Mutating a nanobody against a cupin domain

The surface that the nanobody covered was a loop rich in glycine and proline, together with the strands beside it, on a cupin type-2 domain-containing protein from Pseudomonadota. Nothing here was measured in a binding experiment, and every structure and outcome is a prediction.

Target sequence: MARHDFDPATAPPDGRPPAKERLFEGAAPWRGFVNGESLGGPVTILTYGNETPGEGPPLHVHPYDETFVVIEGRARFFVGRAVIDAGAGEVVMGPKGVPHRFENLGPGRLQTVDIHHSPRWIQTDL

Starting nanobody sequence: QVQLQESGGGLVQPGGSLRLSCAASGSIFRIVVMGWYRQTPGNQRELVATISITGSLYYADSLKGRFTISRENAENTVYLQMNSLKPEDTAIYYCKYIVWLRGLGTPDYWGQGTQVTVSS

Computed backbone of the complex, before any changes:
């Protein structure tokens, strides 16, 4: 790995003010979101959790990619025709325009952080 | 409002079978999980089985193939077939439905419970 991945002189400081928003509070499982535009940035962050095997969002689609990070538990992801099981520390990507959902595989809590590659949460439920 | 009605409980001898059913009525919108829990006095409700919107089946490890969950797609009805019943299966059995509202999902709905008693 190179000692310098870029020259700082070619990437002058961005003038955007720093921002902070609350994604969740209280006891797990957590459910919340922060639109990227409220942070001045290009991505929206969601967190989602539940304690019921089989529970999860129904099929839906976005006009952008979504990256799922499994924080706790195990989930089964349905991405188009693919079925992908992932546990804590694993990452799954749902491509733009491809319908997807996921569900808790159990037996315990599922918690994810979901990165929407968009400054706003945009979704069509199917 | 979703209303759940359980049936099929009762008294049965060890080794016997029962079939529980739970029917949902009212303003039903996008059920994502149907399932069964049970509770003994002084304990929390424990998971027995769930079935997801995609048809995936989930069972508590301790039940090891004695119980089978199934659903009737057209009727929003979930069943629990209980075979080879043992005294330790004595409990109040509750059905649970999870409905997905737009966004991050809620709420849970519970039935009133049906008593299953396994004794000689």
């Amino acid at each position: 790995m190179a000692r310098h991945d870029f020259d700082p002189a070619t990437a002058p400081p961005d003038g955007r003010p720093p921002a902070k928003e609350r994604l969740f509070e209280g006891a797990a499982p957590w459910r919340g979101f922060v639109n990227g535009e409220s942070l001045g940035g290009p991505v929206t962050i969601l967190t989602y959790g539940n304690e019921t095997p089989g529970e999860g969002p129904p099929l839906h689609v976005h006009p952008y990619d979504e990256t799922f990070v499994v924080i706790e538990g195990r989930a089964r992801f349905f991405v188009g025709r693919a079925v992908i099981d992932a546990g804590a520390g694993e990452v799954v990507m749902g491509p733009k325009g491809v319908p997807h959902r996921f569900e808790n595989l159990g037996p315990g809590r599922l918690q994810t952080v979901d990165i929407h590659h968009s400054p706003r949460w945009i979704q069509t439920d199917l | 409002q979703v209303q759940l009605q359980e049936s099929g409980g009762g008294l049965v001898q060890p080794g016997g079978s029962l079939r529980l059913s739970c029917a949902a009525s009212g303003s039903i919108f996008r059920i994502v999980v149907m399932g069964w829990y049970r509770q003994t006095p002084g304990n929390q409700r424990e998971l027995v089985a769930t079935i997801s919107i995609t048809g995936s089946l989930y069972y508590a490890d301790s039940l090891k193939g004695r119980f089978t969950i199934s659903r009737e797609n057209a009727e929003n009805t979930v069943y629990l077939q209980m075979n080879s019943l043992k005294p330790e299966d004595t409990a109040i059995y509750y059905c649970k439905y999870i409905v997905w509202l737009r966004g991050l999902g809620t709420p849970d709905y519970w039935g009133q419970g049906t008593q299953v008693t396994v004794s000689s």

Residues are numbered sequentially along each chain, without an antibody numbering scheme. In the starting model, the binder's three complementarity-determining regions (CDRs) gathered around the target loop from Thr52 to Pro58, and CDR2 also reached the target's Phe78, Arg101 and Glu103. Each step mutated the incumbent, meaning the best design so far, and was compared with it.

The first step, Ser52→Asp in the binder's CDR2, decreased predicted affinity sharply. The serine had rested against target Gly54 and hydrogen-bonded to target Glu103, whereas the variant could not be placed reliably on the target. Aspartate replaces a hydrogen-bond donor with a negative charge, which the glutamate would probably repel. The starting design remained the incumbent.

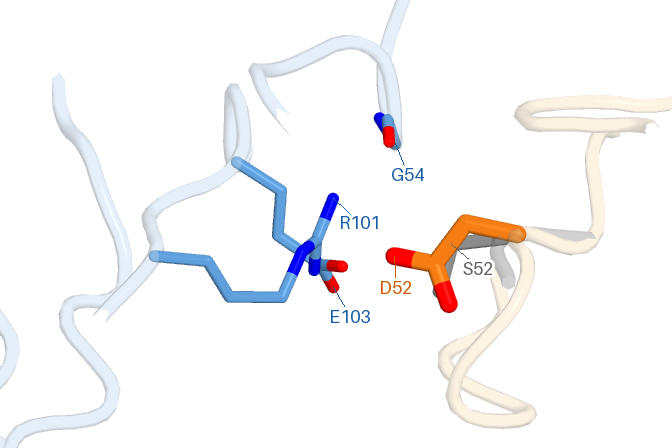
Ser52→Asp laid onto the earlier pose near target Gly54, Arg101 and Glu103, with the old side chain gray, the new one orange and target residues blue, as in all the close-ups. Only one of the repeated predictions is pictured each time, with dashes for its possible hydrogen bonds; some don't hold up in repeat predictions, and the text doesn't count them.

Tyr58→Val, also in CDR2, was far inferior by the score and was discarded. The tyrosine had lain against target Pro53, Gly54 and Leu105 while hydrogen-bonding to target Glu103. With valine, the model found no convincing arrangement of the complex. A short branched side chain presumably could neither span that surface nor supply the polar contact.

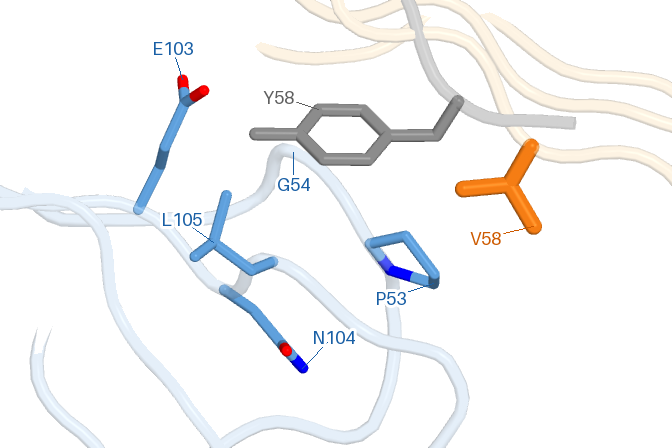
Tyr58→Val with target Pro53, Gly54, Glu103, Asn104 and Leu105.

With Gly103→Leu in CDR3, predicted affinity increased. The binder's glycine had made no consistent contact, but the leucine settled against target Tyr48 and Trp121, and its backbone hydrogen-bonded to target Arg31. Covering aromatic surface with a nonpolar side chain is a likely source of the gain. This variant became the incumbent.

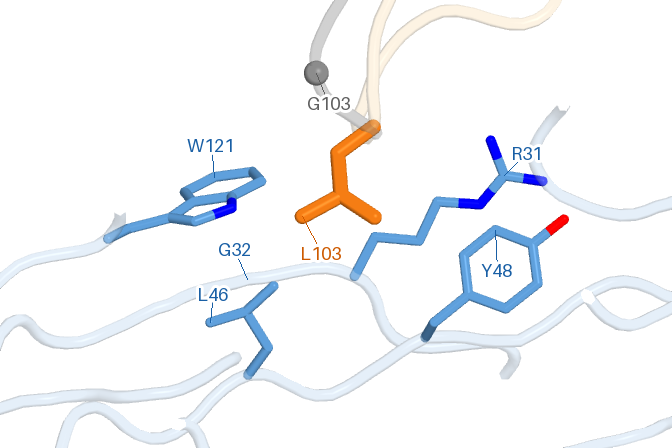
Gly103→Leu with target Arg31, Gly32, Leu46, Tyr48 and Trp121.

The next step combined Thr50→Ile in CDR2 with Leu104→Glu in CDR3, and predicted affinity fell steeply. The binder's Thr50 had hydrogen-bonded to the backbone of target Pro53, and its Leu104 had leaned on target Arg31. The variant had no dependable pose. Isoleucine lacks threonine's hydroxyl, and glutamate offers less nonpolar surface than leucine, so either mutation could have been responsible. Neither was kept.

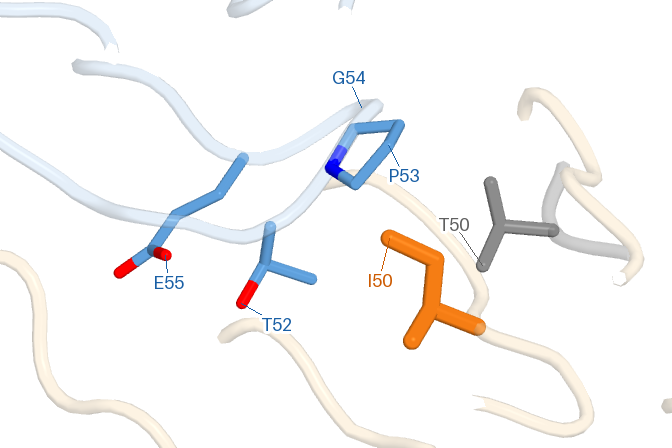
Thr50→Ile with target Thr52, Pro53, Gly54 and Glu55.

Pairing Tyr58→Arg with Gly105→Val in CDR3 gave a design much inferior by the score, and both were dropped. The tyrosine had made the contacts described above, while the glycine had only grazed target Arg31. How the variant would sit was uncertain. Loss of the aromatic ring would fit the earlier result with valine at position 58, although the second mutation could also have contributed.

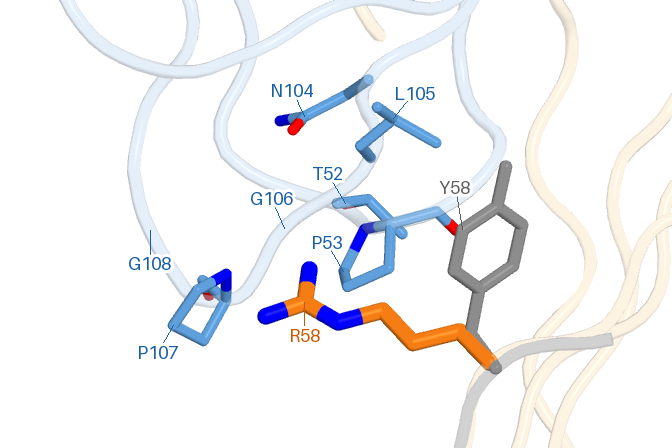
Tyr58→Arg laid onto the earlier pose, with target Thr52, Pro53 and the stretch from Asn104 to Gly108.

Gly105→Glu increased predicted affinity and was carried forward. The glycine's faint contact with target Arg31 disappeared, and the glutamate found no lasting partner, so the contacts do not explain the improvement. An effect on the shape of CDR3 or on overall charge is possible, but the model showed no salt bridge from this residue to the target.

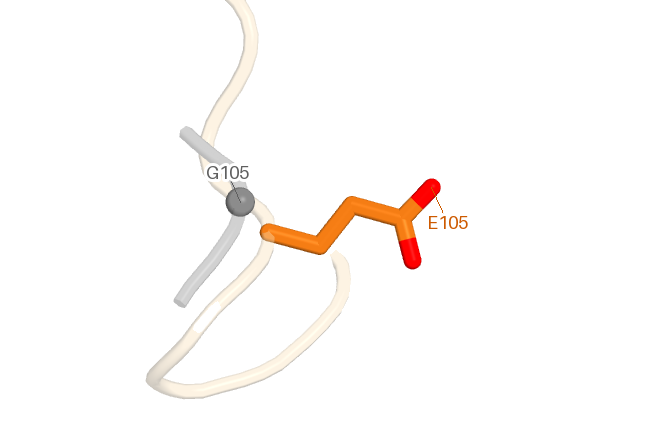
Gly105→Glu, with no target residue close enough to be drawn.

When Thr50→Gln was tried alone, predicted affinity decreased greatly, and the incumbent stayed. In place of the threonine's hydrogen bond to the backbone of target Pro53, there was no trustworthy pose to inspect. Glutamine can also donate hydrogen bonds, so polarity alone appeared insufficient. Its flexible side chain may have held the donor in an unsuitable place.

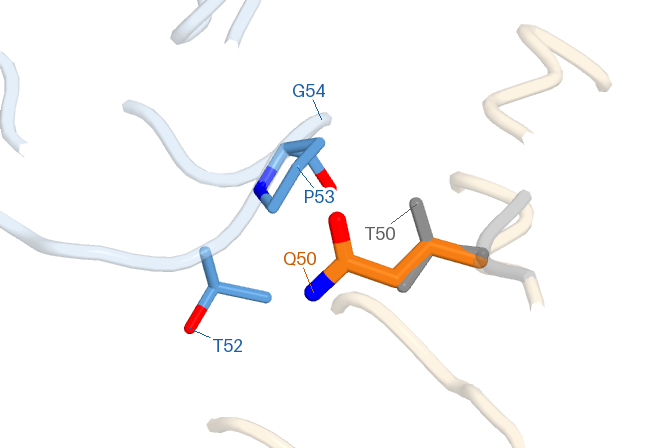
Thr50→Gln laid onto the earlier pose, with target Thr52, Pro53 and Gly54.

Lys96→Thr, at the base of CDR3, proved far inferior by the score and was rejected. The lysine had hydrogen-bonded to target Thr52 in the starting model but only brushed it in the incumbent, and the variant could not be positioned with confidence. So slight a contact does not account for so large a loss. The lysine may have supported CDR3, or offset nearby acidic groups such as target Glu55.

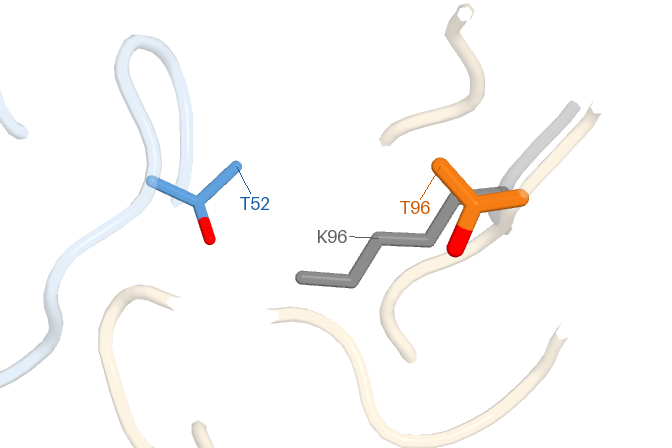
Lys96→Thr laid onto the earlier pose, with target Thr52.

A large decrease in predicted affinity followed Trp100→Val in CDR3, and the tryptophan was retained. Its broad ring had covered target Tyr48, Gly56, Pro57 and Pro58, of which valine reached only Pro58. Elsewhere, the binder's Val32 left target Pro58, and its Thr54 lost target Phe78 and the hydrogen bond to target Glu103. New contacts, including a hydrogen bond from binder Thr106 to target Glu55, did not compensate. Proline rings stack well on aromatic faces, which probably made tryptophan hard to replace.

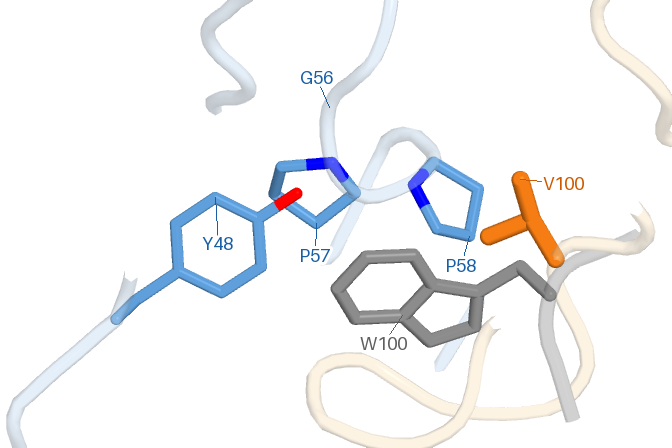
Trp100→Val with target Tyr48, Gly56, Pro57 and Pro58.

Arg30→Lys in CDR1 left predicted affinity essentially unchanged. The arginine had rested on target Pro58, which the lysine only skimmed. The swap preserved a long, positively charged side chain, and the closer contact apparently mattered little. With no clear gain, the incumbent kept its arginine.

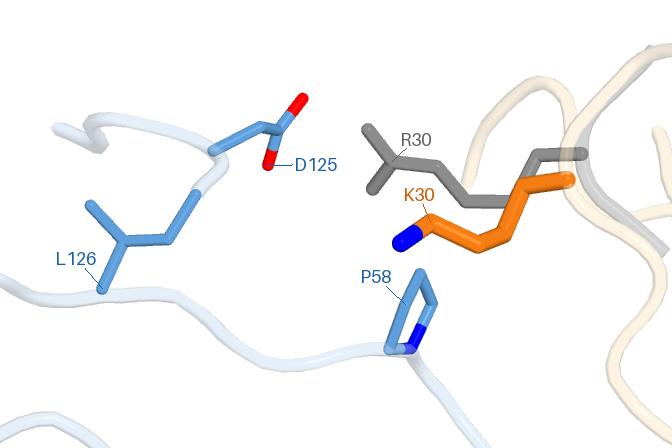
Arg30→Lys with target Pro58, Asp125 and Leu126.

Ile53→Tyr in CDR2 was greatly inferior by the score and was set aside. The isoleucine had lain against target Arg101, but the tyrosine turned to target Pro58. The binder gained contacts from Ile31, Arg102 and Leu103, while its Val32 lost target Pro58, its Val33 lost target Gly54, and its Ser52 no longer hydrogen-bonded to target Glu103. The bulkier ring seems to have shifted the binder, trading central contacts for less useful ones.

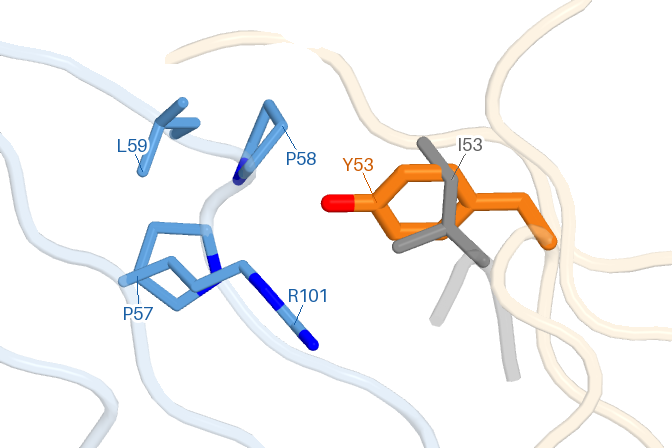
Ile53→Tyr with target Pro57, Pro58, Leu59 and Arg101.

Making Leu103→Glu and Leu104→Glu together in CDR3 lowered predicted affinity by a wide margin, so both leucines stayed. In the incumbent, Leu103 had contacted target Arg31, Gly32, Leu46, Tyr48 and Trp121, with a backbone hydrogen bond to Arg31. Glutamate there kept only the Trp121 contact. Binder position 104 went from lying against target Arg31 to scarcely meeting it, despite the opposite charges. A largely nonpolar patch probably suits carboxylates poorly, though the loss cannot be divided between the two mutations.

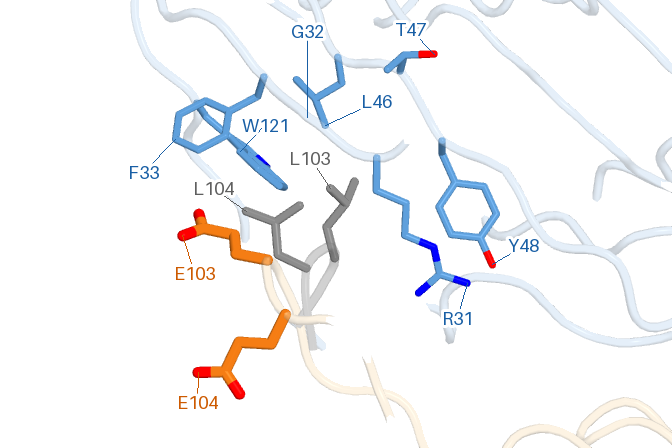
Leu103→Glu and Leu104→Glu with target Arg31, Gly32, Phe33, Leu46, Thr47, Tyr48 and Trp121.

The combination of Phe29→Ser in CDR1 and Thr54→Ser in CDR2 was superior by the score and became the incumbent. Binder position 29 had no persistent target contact before or after. Thr54 had touched target Phe78 and Arg101 and hydrogen-bonded to target Glu103; the serine kept Phe78 and hydrogen-bonded to Arg101 instead. The binder's Ser56 also gained a hydrogen bond to target Arg76. Removing a methyl group may have let CDR2 fit these strands better, but an indirect effect from position 29 cannot be excluded.

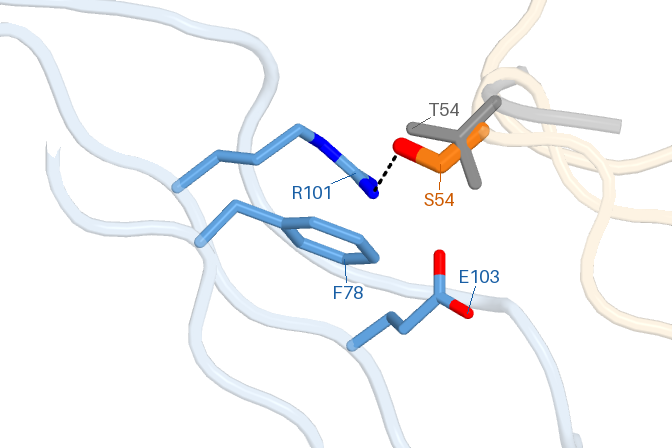
Thr54→Ser with target Phe78, Arg101 and Glu103.

After Thr50→His, predicted affinity was about the same, and the incumbent was not replaced. Histidine preserved the hydrogen bond to the backbone of target Pro53. The binder's Tyr58 moved from target Gly106 back to Gly54, Glu103 and Leu105, while its Leu47 lost target Pro53 and its Ser56 lost target Arg76. Since histidine is larger than threonine, size alone was unlikely to explain the glutamine result. A suitably placed donor seems the better explanation.

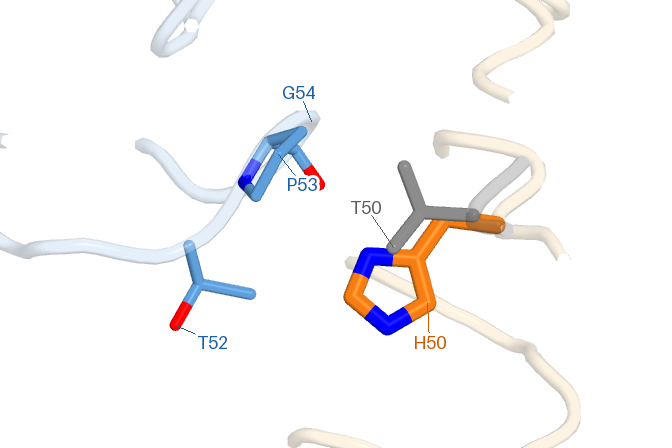
Thr50→His with target Thr52, Pro53 and Gly54.

Val33→His in CDR1 decreased predicted affinity and was not adopted. The valine had fitted against target Gly54 and Glu55, whereas the histidine made only glancing contact with target Thr52 and Pro53. The binder's Ser56 again lost target Arg76, and its Tyr58 shifted much as before. Similar shifts had been tolerated in the previous step, which suggests that the cost came mainly from a larger, polar ring fitting the loop less closely.

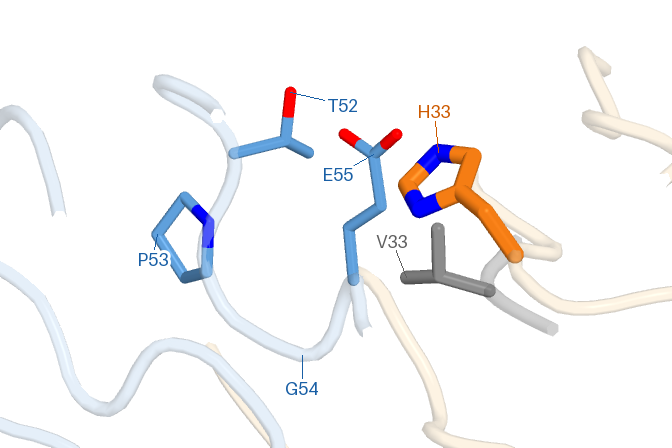
Val33→His with target Thr52, Pro53, Gly54 and Glu55.

The best design overall carried Phe29→Ser, Thr54→Ser, Gly103→Leu and Gly105→Glu. It was far superior to the start by the score, and its interface was modelled with confidence.

Final nanobody sequence: QVQLQESGGGLVQPGGSLRLSCAASGSISRIVVMGWYRQTPGNQRELVATISISGSLYYADSLKGRFTISRENAENTVYLQMNSLKPEDTAIYYCKYIVWLRLLETPDYWGQGTQVTVSS

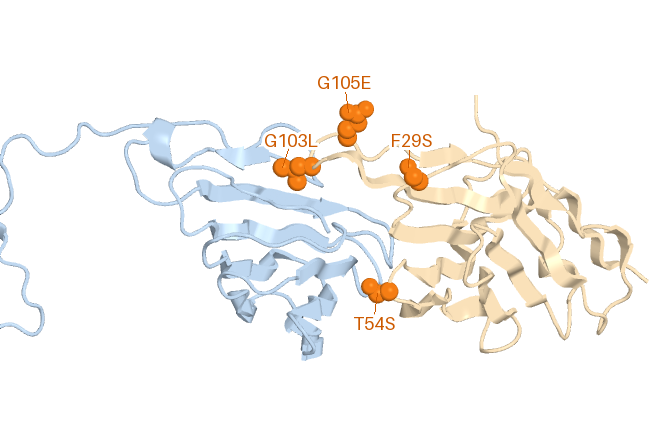
The final complex, with the target pale blue, the binder pale orange and the side chains that differ from the start as orange spheres.

For this target, the predictions favored close coverage of the loop from Thr52 to Pro58. On the binder, that meant a compact valine at 33, broad aromatic side chains at 58 and 100, and threonine or histidine at 50 to hydrogen-bond with the backbone of target Pro53. They also favored small hydroxyl-bearing residues at binder positions 52, 54 and 56, facing target Glu103, Arg101 and Arg76, and a nonpolar leucine at binder position 103 on the patch around target Tyr48 and Trp121. Binder Lys96 and Glu105 were preferred for reasons the contacts left open, while position 30 accepted arginine or lysine. The predictions argued against an acid facing target Glu103, paired acids at binder positions 103 and 104, glutamine at 50, bulky rings at 33 or 53, and shrinking Tyr58 or Trp100 to valine.